Researcher: The target is a HicB-like antitoxin domain-containing protein from Eubacteriales, and the binder is an 87-residue minibinder.

Target sequence: MKVTYPVIFTDVNTNILVEVPDLGILTEANEEGKEKSSISDAIEMARDAIGLVCINLQDENKPIPEPTTIKDIDVMKGTFAEYGKGIVSLINVDLTAYKKMNNGLNLKSTFS

Starting binder: SVGLKDGEFNDPEAERQAREKIREIQKELDKISDPEAYMAKAQELMKNLFKWLIEEANKGKIRLIIVELEDKLGRKLIIRLKRPRNN

What does the site look like?

Modeller: Every structure and outcome here is a prediction from modelled target–binder complexes, with nothing measured. The site centres on the target strand from G24 to E28, which pairs with binder strand 3 through backbone hydrogen bonds. Nearby, a target helix presents M45, A49, L52 and V53 around the acidic D48. Binder helix 2 lies against target T79, F80, E82 and Y83.

Researcher: How does I66Q/I78R/R80K, on strands 2 and 3, compare with the start?

Modeller: It is predicted to bind worse. Strand pairing survives, and binder R78 adds a hydrogen bond to the target L23 backbone. However, K80 loses arginine's salt bridge to target D48 and its packing against A49, while Q66 loses a faint contact with target L52. No single substitution can be blamed.

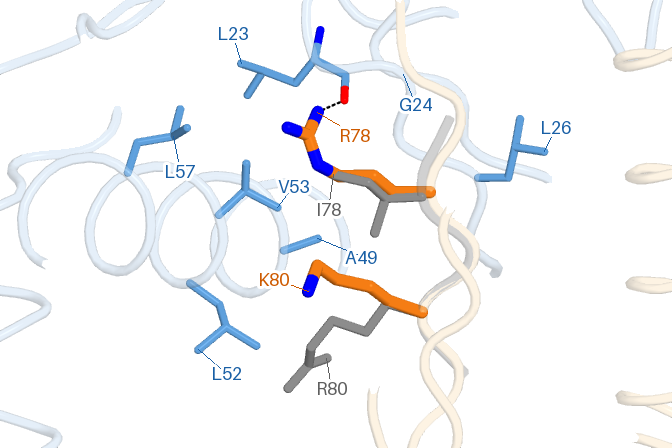
R80K and I78R near target L23, G24, L26, A49 and V53, with old side chains gray, new ones orange and target residues blue. The close-ups each come from a single predicted structure, whose polar contacts are dashed; the text goes by what most predictions agree on, which may be fewer bonds.

Researcher: What about L77A, on strand 3?

Modeller: The calculation disfavors it. Either side chain only grazes target G24, so local contacts explain little, though binder K51 stops packing against target Y83. Alanine's low preference for strands may contribute.

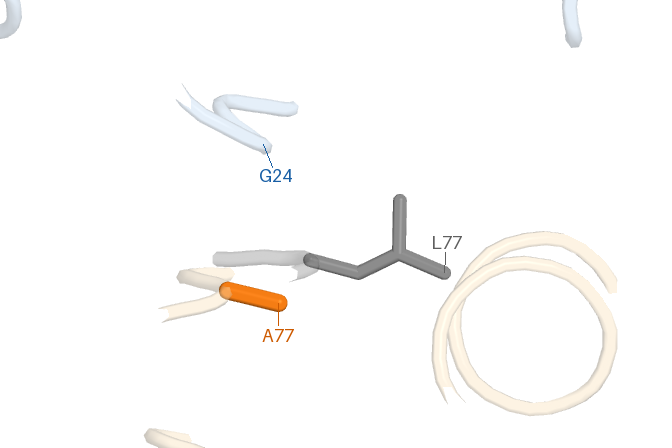
L77A beside target G24.

Researcher: And I54V, in helix 2?

Modeller: It comes out behind in the prediction. Isoleucine brushes target N15 and L17, whereas valine brushes N15 and E28. Binder F50 also loses its packing against target L26, so removing a methyl group may loosen the neighbouring fit.

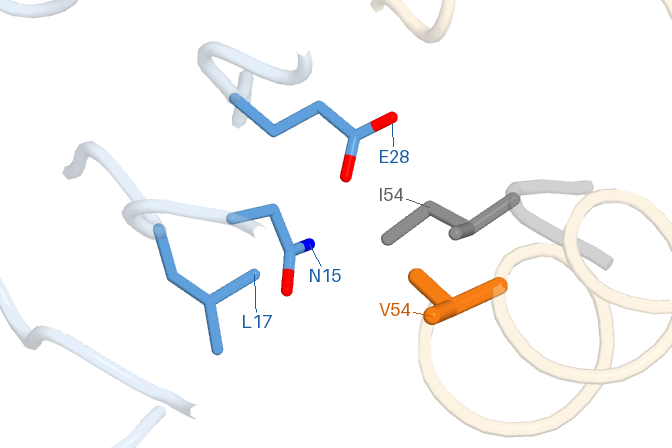
I54V with target N15, L17 and E28.

Researcher: What does N58V do, a turn further along?

Modeller: The prediction is essentially unchanged, so the start remains the running best. A marginal contact with target N30 disappears, and elsewhere binder K5 settles against target F111. The asparagine seems to contribute little here.

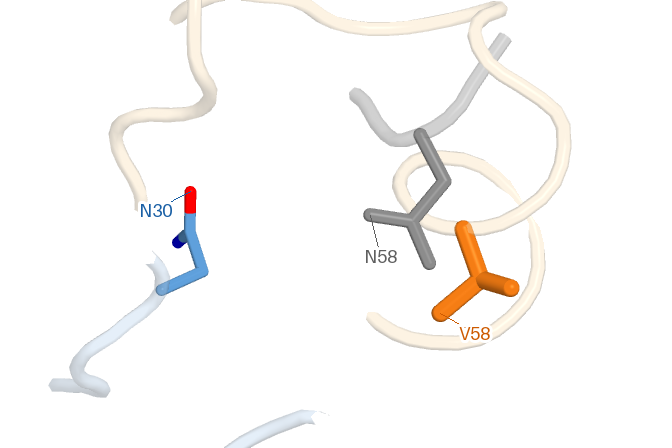
N58V near target N30.

Researcher: How does D6S/L77Q/R83M fare, on strands 1 and 3?

Modeller: It is computed to be unfavorable. Binder M83 still rests against target N30 but cannot form arginine's salt bridge to E28, while S6 and Q77 make only glancing contacts. Binder K5 gains packing with target F111, and N58 a hydrogen bond to target N30. The lost charge pair is a plausible cost, but it is not isolated.

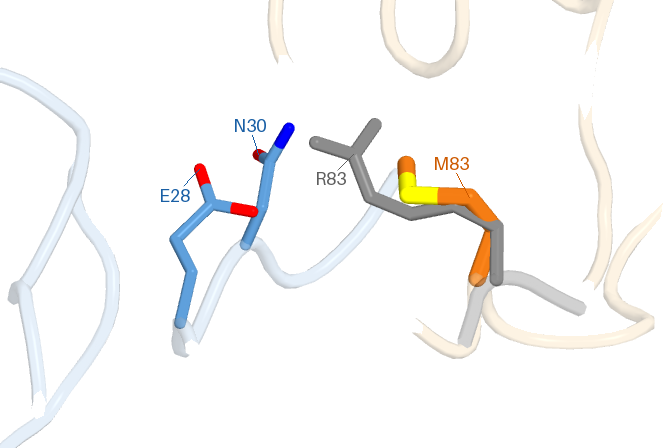
R83M with target E28 and N30.

Researcher: And Q43L/L77Y/R80N, spanning helix 2 and strand 3?

Modeller: This mutant is predicted to bind worse. Binder L43 and Y77 gain no contacts. N80 keeps the backbone hydrogen bonds to target L26 and T27 but gives up D48 and A49, perhaps because a short polar side chain offers little to that target helix. The other substitutions could also matter.

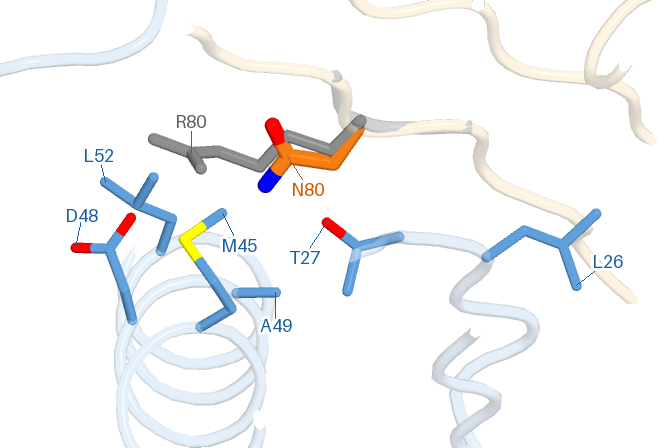
R80N among target L26, T27, D48 and A49.

Researcher: What happens with K47Y, in helix 2?

Modeller: It is disfavored by the calculation. Tyrosine lies against target T79, F80 and E82 and hydrogen-bonds to E82, but lysine's salt bridge to that glutamate is gone. Charge appears to be worth more here than broader packing.

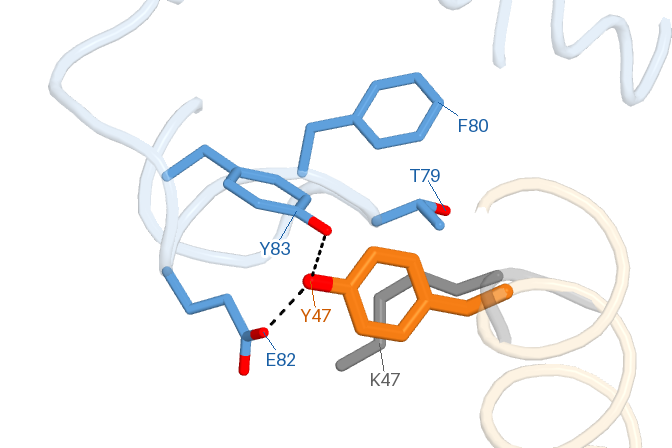
K47Y with target T79, F80, E82 and Y83.

Researcher: What about E68K, on strand 2?

Modeller: It is predicted to bind far better and becomes the running best. Neither residue touches the target steadily. Elsewhere, binder Q43 gains a hydrogen bond to target T79 and K51 loses packing with target Y83, which hardly explains so large a gain. Longer-range electrostatics may be involved, since the site has several acidic residues.

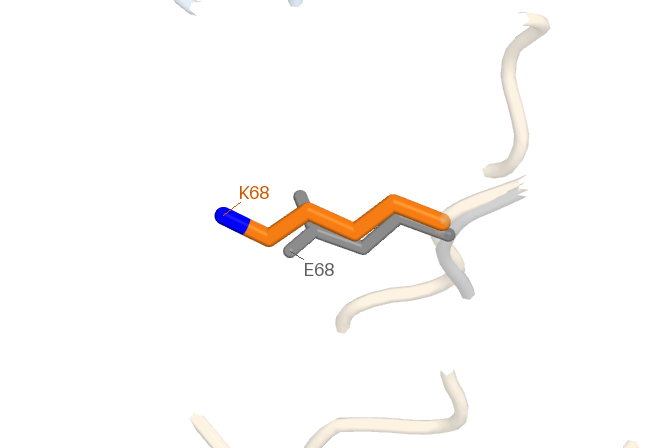
E68K, with no target residue close enough to be drawn.

Researcher: With K68 carried forward, how does L81M on strand 3 do?

Modeller: It falls behind in the prediction. Methionine packs against target E28, which leucine only skims, and binder E70 gains a salt bridge to target K62. But Q43 loses its hydrogen bond to target T79, and K47 its packing with target E82. Those helix 2 losses may outweigh the gains.

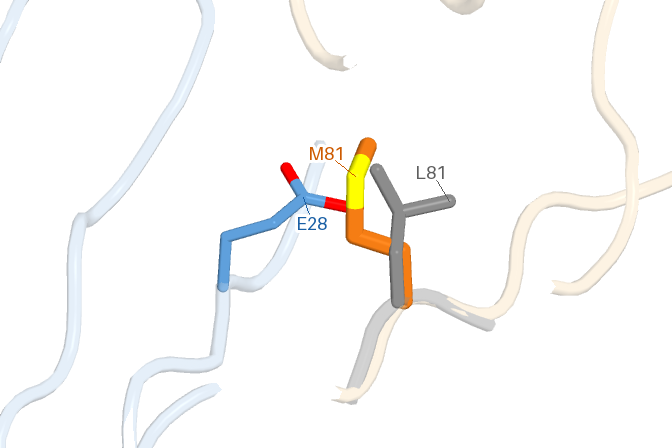
L81M beside target E28.

Researcher: And K47Q, in helix 2?

Modeller: The calculation strongly disfavors it. Neutral glutamine loses both the salt bridge and the packing with target E82, and scarcely reaches T79. Together with the tyrosine mutant, this suggests that position 47 needs a positive charge.

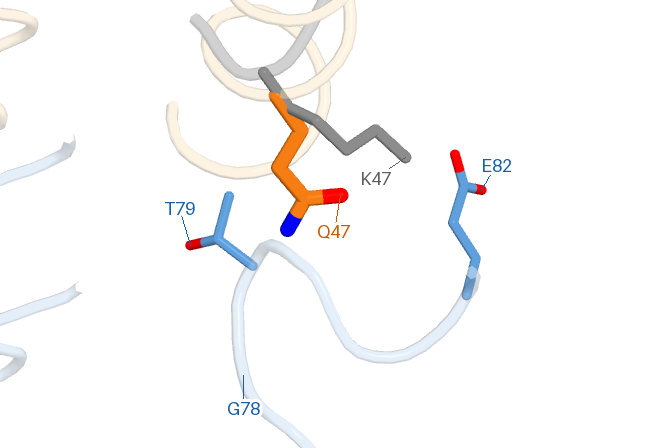
K47Q near target G78, T79 and E82.

Researcher: What does R80L do, on strand 3?

Modeller: It comes out ahead in the prediction and joins K68 in the running best. Leucine keeps the backbone hydrogen bonds and trades the salt bridge with target D48 for packing against A49, although binder F50 loses packing with target L26. This largely nonpolar face of the target helix seems to suit a hydrophobic side chain.

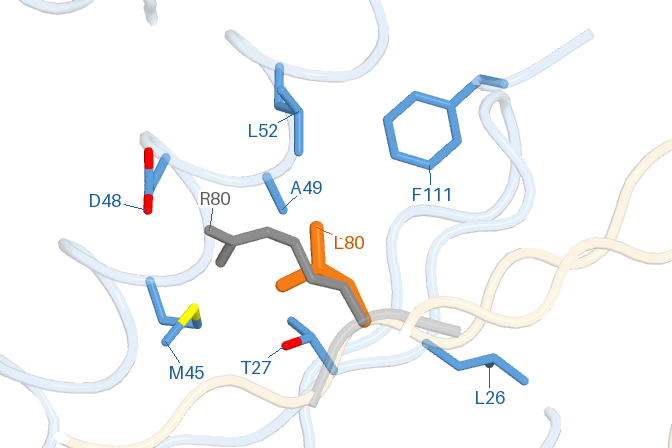
R80L among target L26, T27, M45, D48, A49 and L52.

Researcher: How about I54V/K76A/L80Y, in helix 2 and strand 3?

Modeller: It is computed to be about neutral and is not kept. Binder Y80 spreads over target M45, D48, A49 and L52 and hydrogen-bonds to D48. V54 packs against target E28, A76 removes a positive charge near target K62, and binder F50 and N58 gain contacts too. The contacts do not explain why all this brings no advantage.

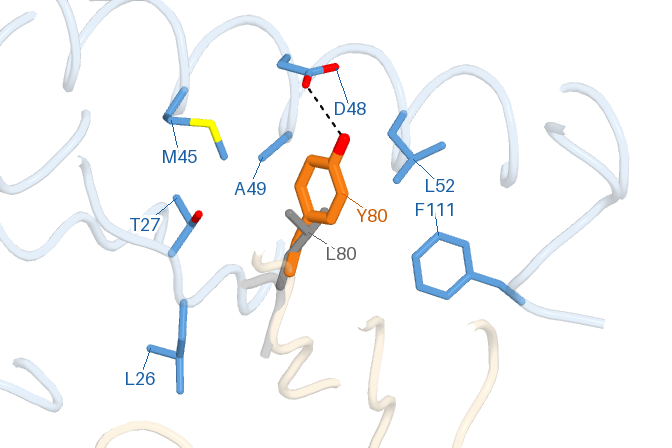
L80Y with target M45, D48, A49 and L52.

Researcher: And Q43Y/I78M/K82N, in the same helix and strand?

Modeller: That mutant is predicted to bind far worse. Binder Y43 loses glutamine's hydrogen bonds to target T79 and the K77 backbone, and K47 loses packing with target E82. M78 keeps the strand pairing and target V53 while also reaching F111. N82 removes a positive charge that had little target contact. The helix 2 losses may matter, but the three effects cannot be separated.

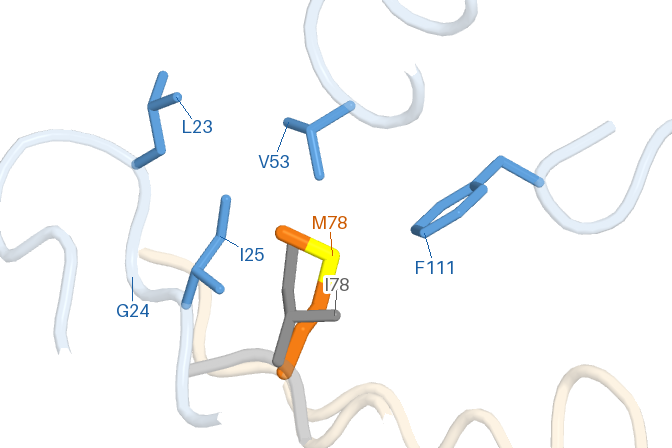
I78M near target G24, I25, V53 and F111.

Researcher: What about K51L/I54V/L80Y, again in helix 2 and strand 3?

Modeller: The calculation favors it, and all three substitutions enter the running best. Binder L51 packs against target Y83, which lysine only grazed. V54 again meets target E28, and Y80 covers the target helix and hydrogen-bonds to D48. Binder F50 regains target L26 and N58 hydrogen-bonds to target N15, while Q43 lets go of target T79. The earlier mutant with V54 and Y80 was neutral, which points to a benefit from hydrophobic leucine against an aromatic ring. That mutant also carried K76A, however, so the comparison is imperfect.

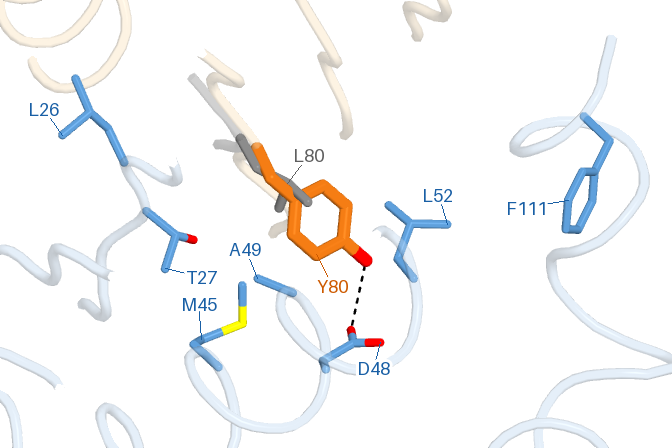
L80Y among target L26, T27, M45, D48, A49 and L52.

Researcher: From there, what does L81V do on strand 3?

Modeller: Predicted binding is about the same, and leucine stays. The shorter valine only brushes target E28, suggesting that leucine's closer packing there adds little.

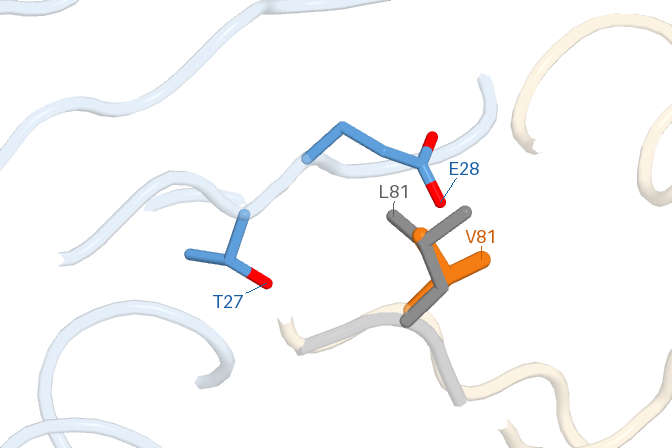
L81V beside target T27 and E28.

Researcher: And K47I/K68R/R83V, across helix 2 and strands 2 and 3?

Modeller: It is computed to be unfavorable. Binder I47 keeps target T79 but loses the salt bridge to E82, and V83 loses target E28 and N30 altogether. R68 gains a salt bridge to target E60 and packing with F111, though it approaches the like-charged K62. The result fits the earlier mutants that removed the charge at 47 or 83, without isolating either.

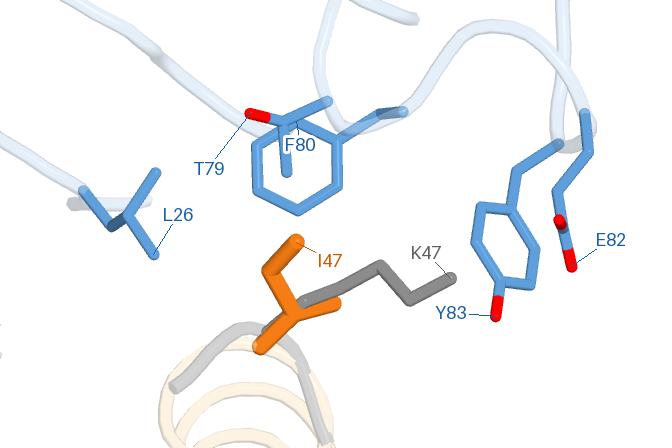
K47I with target T79, F80, E82 and Y83.

Researcher: How does K76T/L77I/K82R fare, all on strand 3?

Modeller: It comes out level in the prediction, so the running best stands. Binder T76 replaces a like-charge approach to target K62 with a hydrogen bond to the L23 backbone, and I77 packs against target L26. R82 keeps the salt bridge that lysine now makes to target D48 and adds M45. Binder K68 now sits near target K62, possibly offsetting these gains.

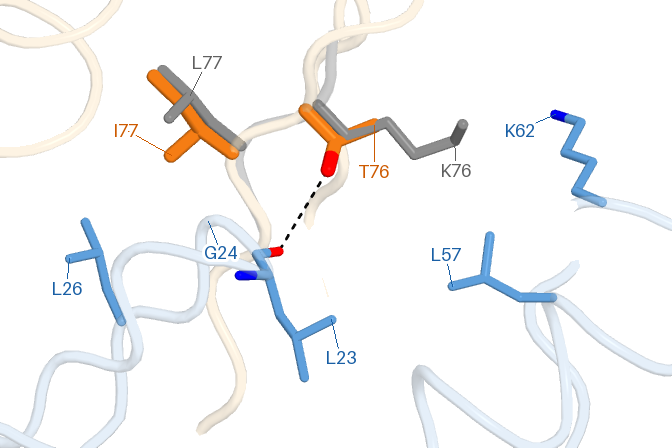
K76T and L77I near target L23, G24, L26 and K62.

Researcher: What about N58K/I78H/I79A, in helix 2 and strand 3?

Modeller: This is disfavored by the calculation. Binder K58 hydrogen-bonds to target T14 instead of N15. H78 keeps the strand pairing and adds contacts with target L23 and I25, while A79 loses most of isoleucine's contact with target L26. Less hydrophobic cover along the paired strands is a possible cause, though no substitution is tested alone.

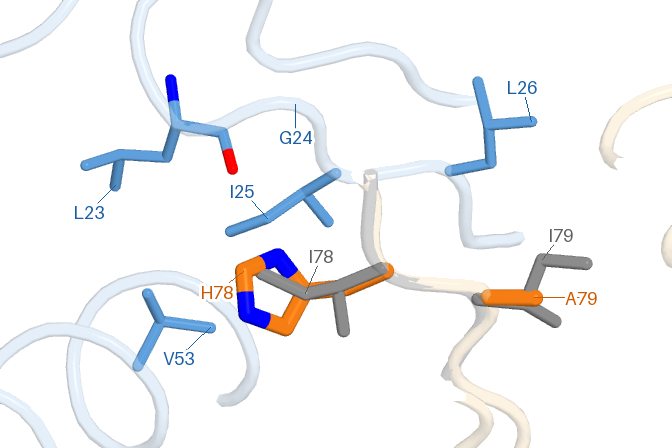
I78H and I79A with target L23, I25, L26 and V53.

Researcher: And V54H, in helix 2?

Modeller: The calculation shows no clear preference, so valine stays. Histidine keeps the packing against target E28 and adds a hydrogen bond to it. Binder Q43 regains target T79, while N58 loses its bond to target N15, so the changes may roughly cancel.

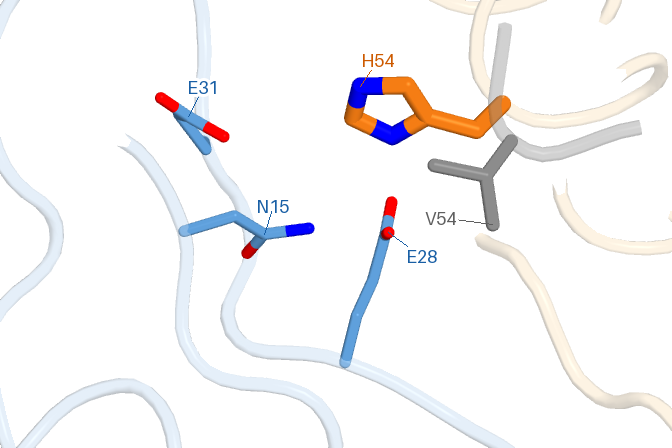
V54H near target N15, E28 and E31.

Researcher: Which design is best overall?

Modeller: The one carrying K51L/I54V/E68K/R80Y. It is predicted to bind far better than the start, with a confidently modelled interface.

Its sequence is: SVGLKDGEFNDPEAERQAREKIREIQKELDKISDPEAYMAKAQELMKNLFLWLVEEANKGKIRLIIVKLEDKLGRKLIIYLKRPRNN

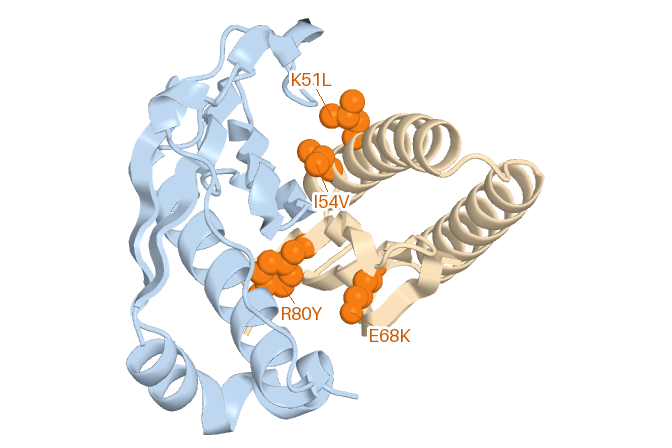
The whole final complex, with the target pale blue, the binder pale orange and side chains that differ from the start as orange spheres.

Researcher: So what does this target want from a binder?

Modeller: The predictions favor a strand that pairs with target G24 and L26 through the backbone of binder positions 78 and 80, with hydrophobic I78 and I79 against target V53 and L26. At 80, leucine is preferred to arginine, and tyrosine covers more of the target helix in the best combination. On helix 2, aromatic F50 lies across the target strand and F80, with nonpolar L51 against target Y83.

They also favor positive charge. The clearest cases are binder K47, paired with target E82, and lysine over glutamate at 68, despite no steady contact. Binder R83 and K82 pair with target E28 and D48, though neither is tested alone.

The calculations argue against neutralizing K47, shrinking L77 to alanine or putting methionine at 81. Less directly, they discourage polar residues at 78, alanine at 79 and an uncharged residue at 83. Extra contacts alone are a poor guide, since several mutants gain them without being predicted to bind better.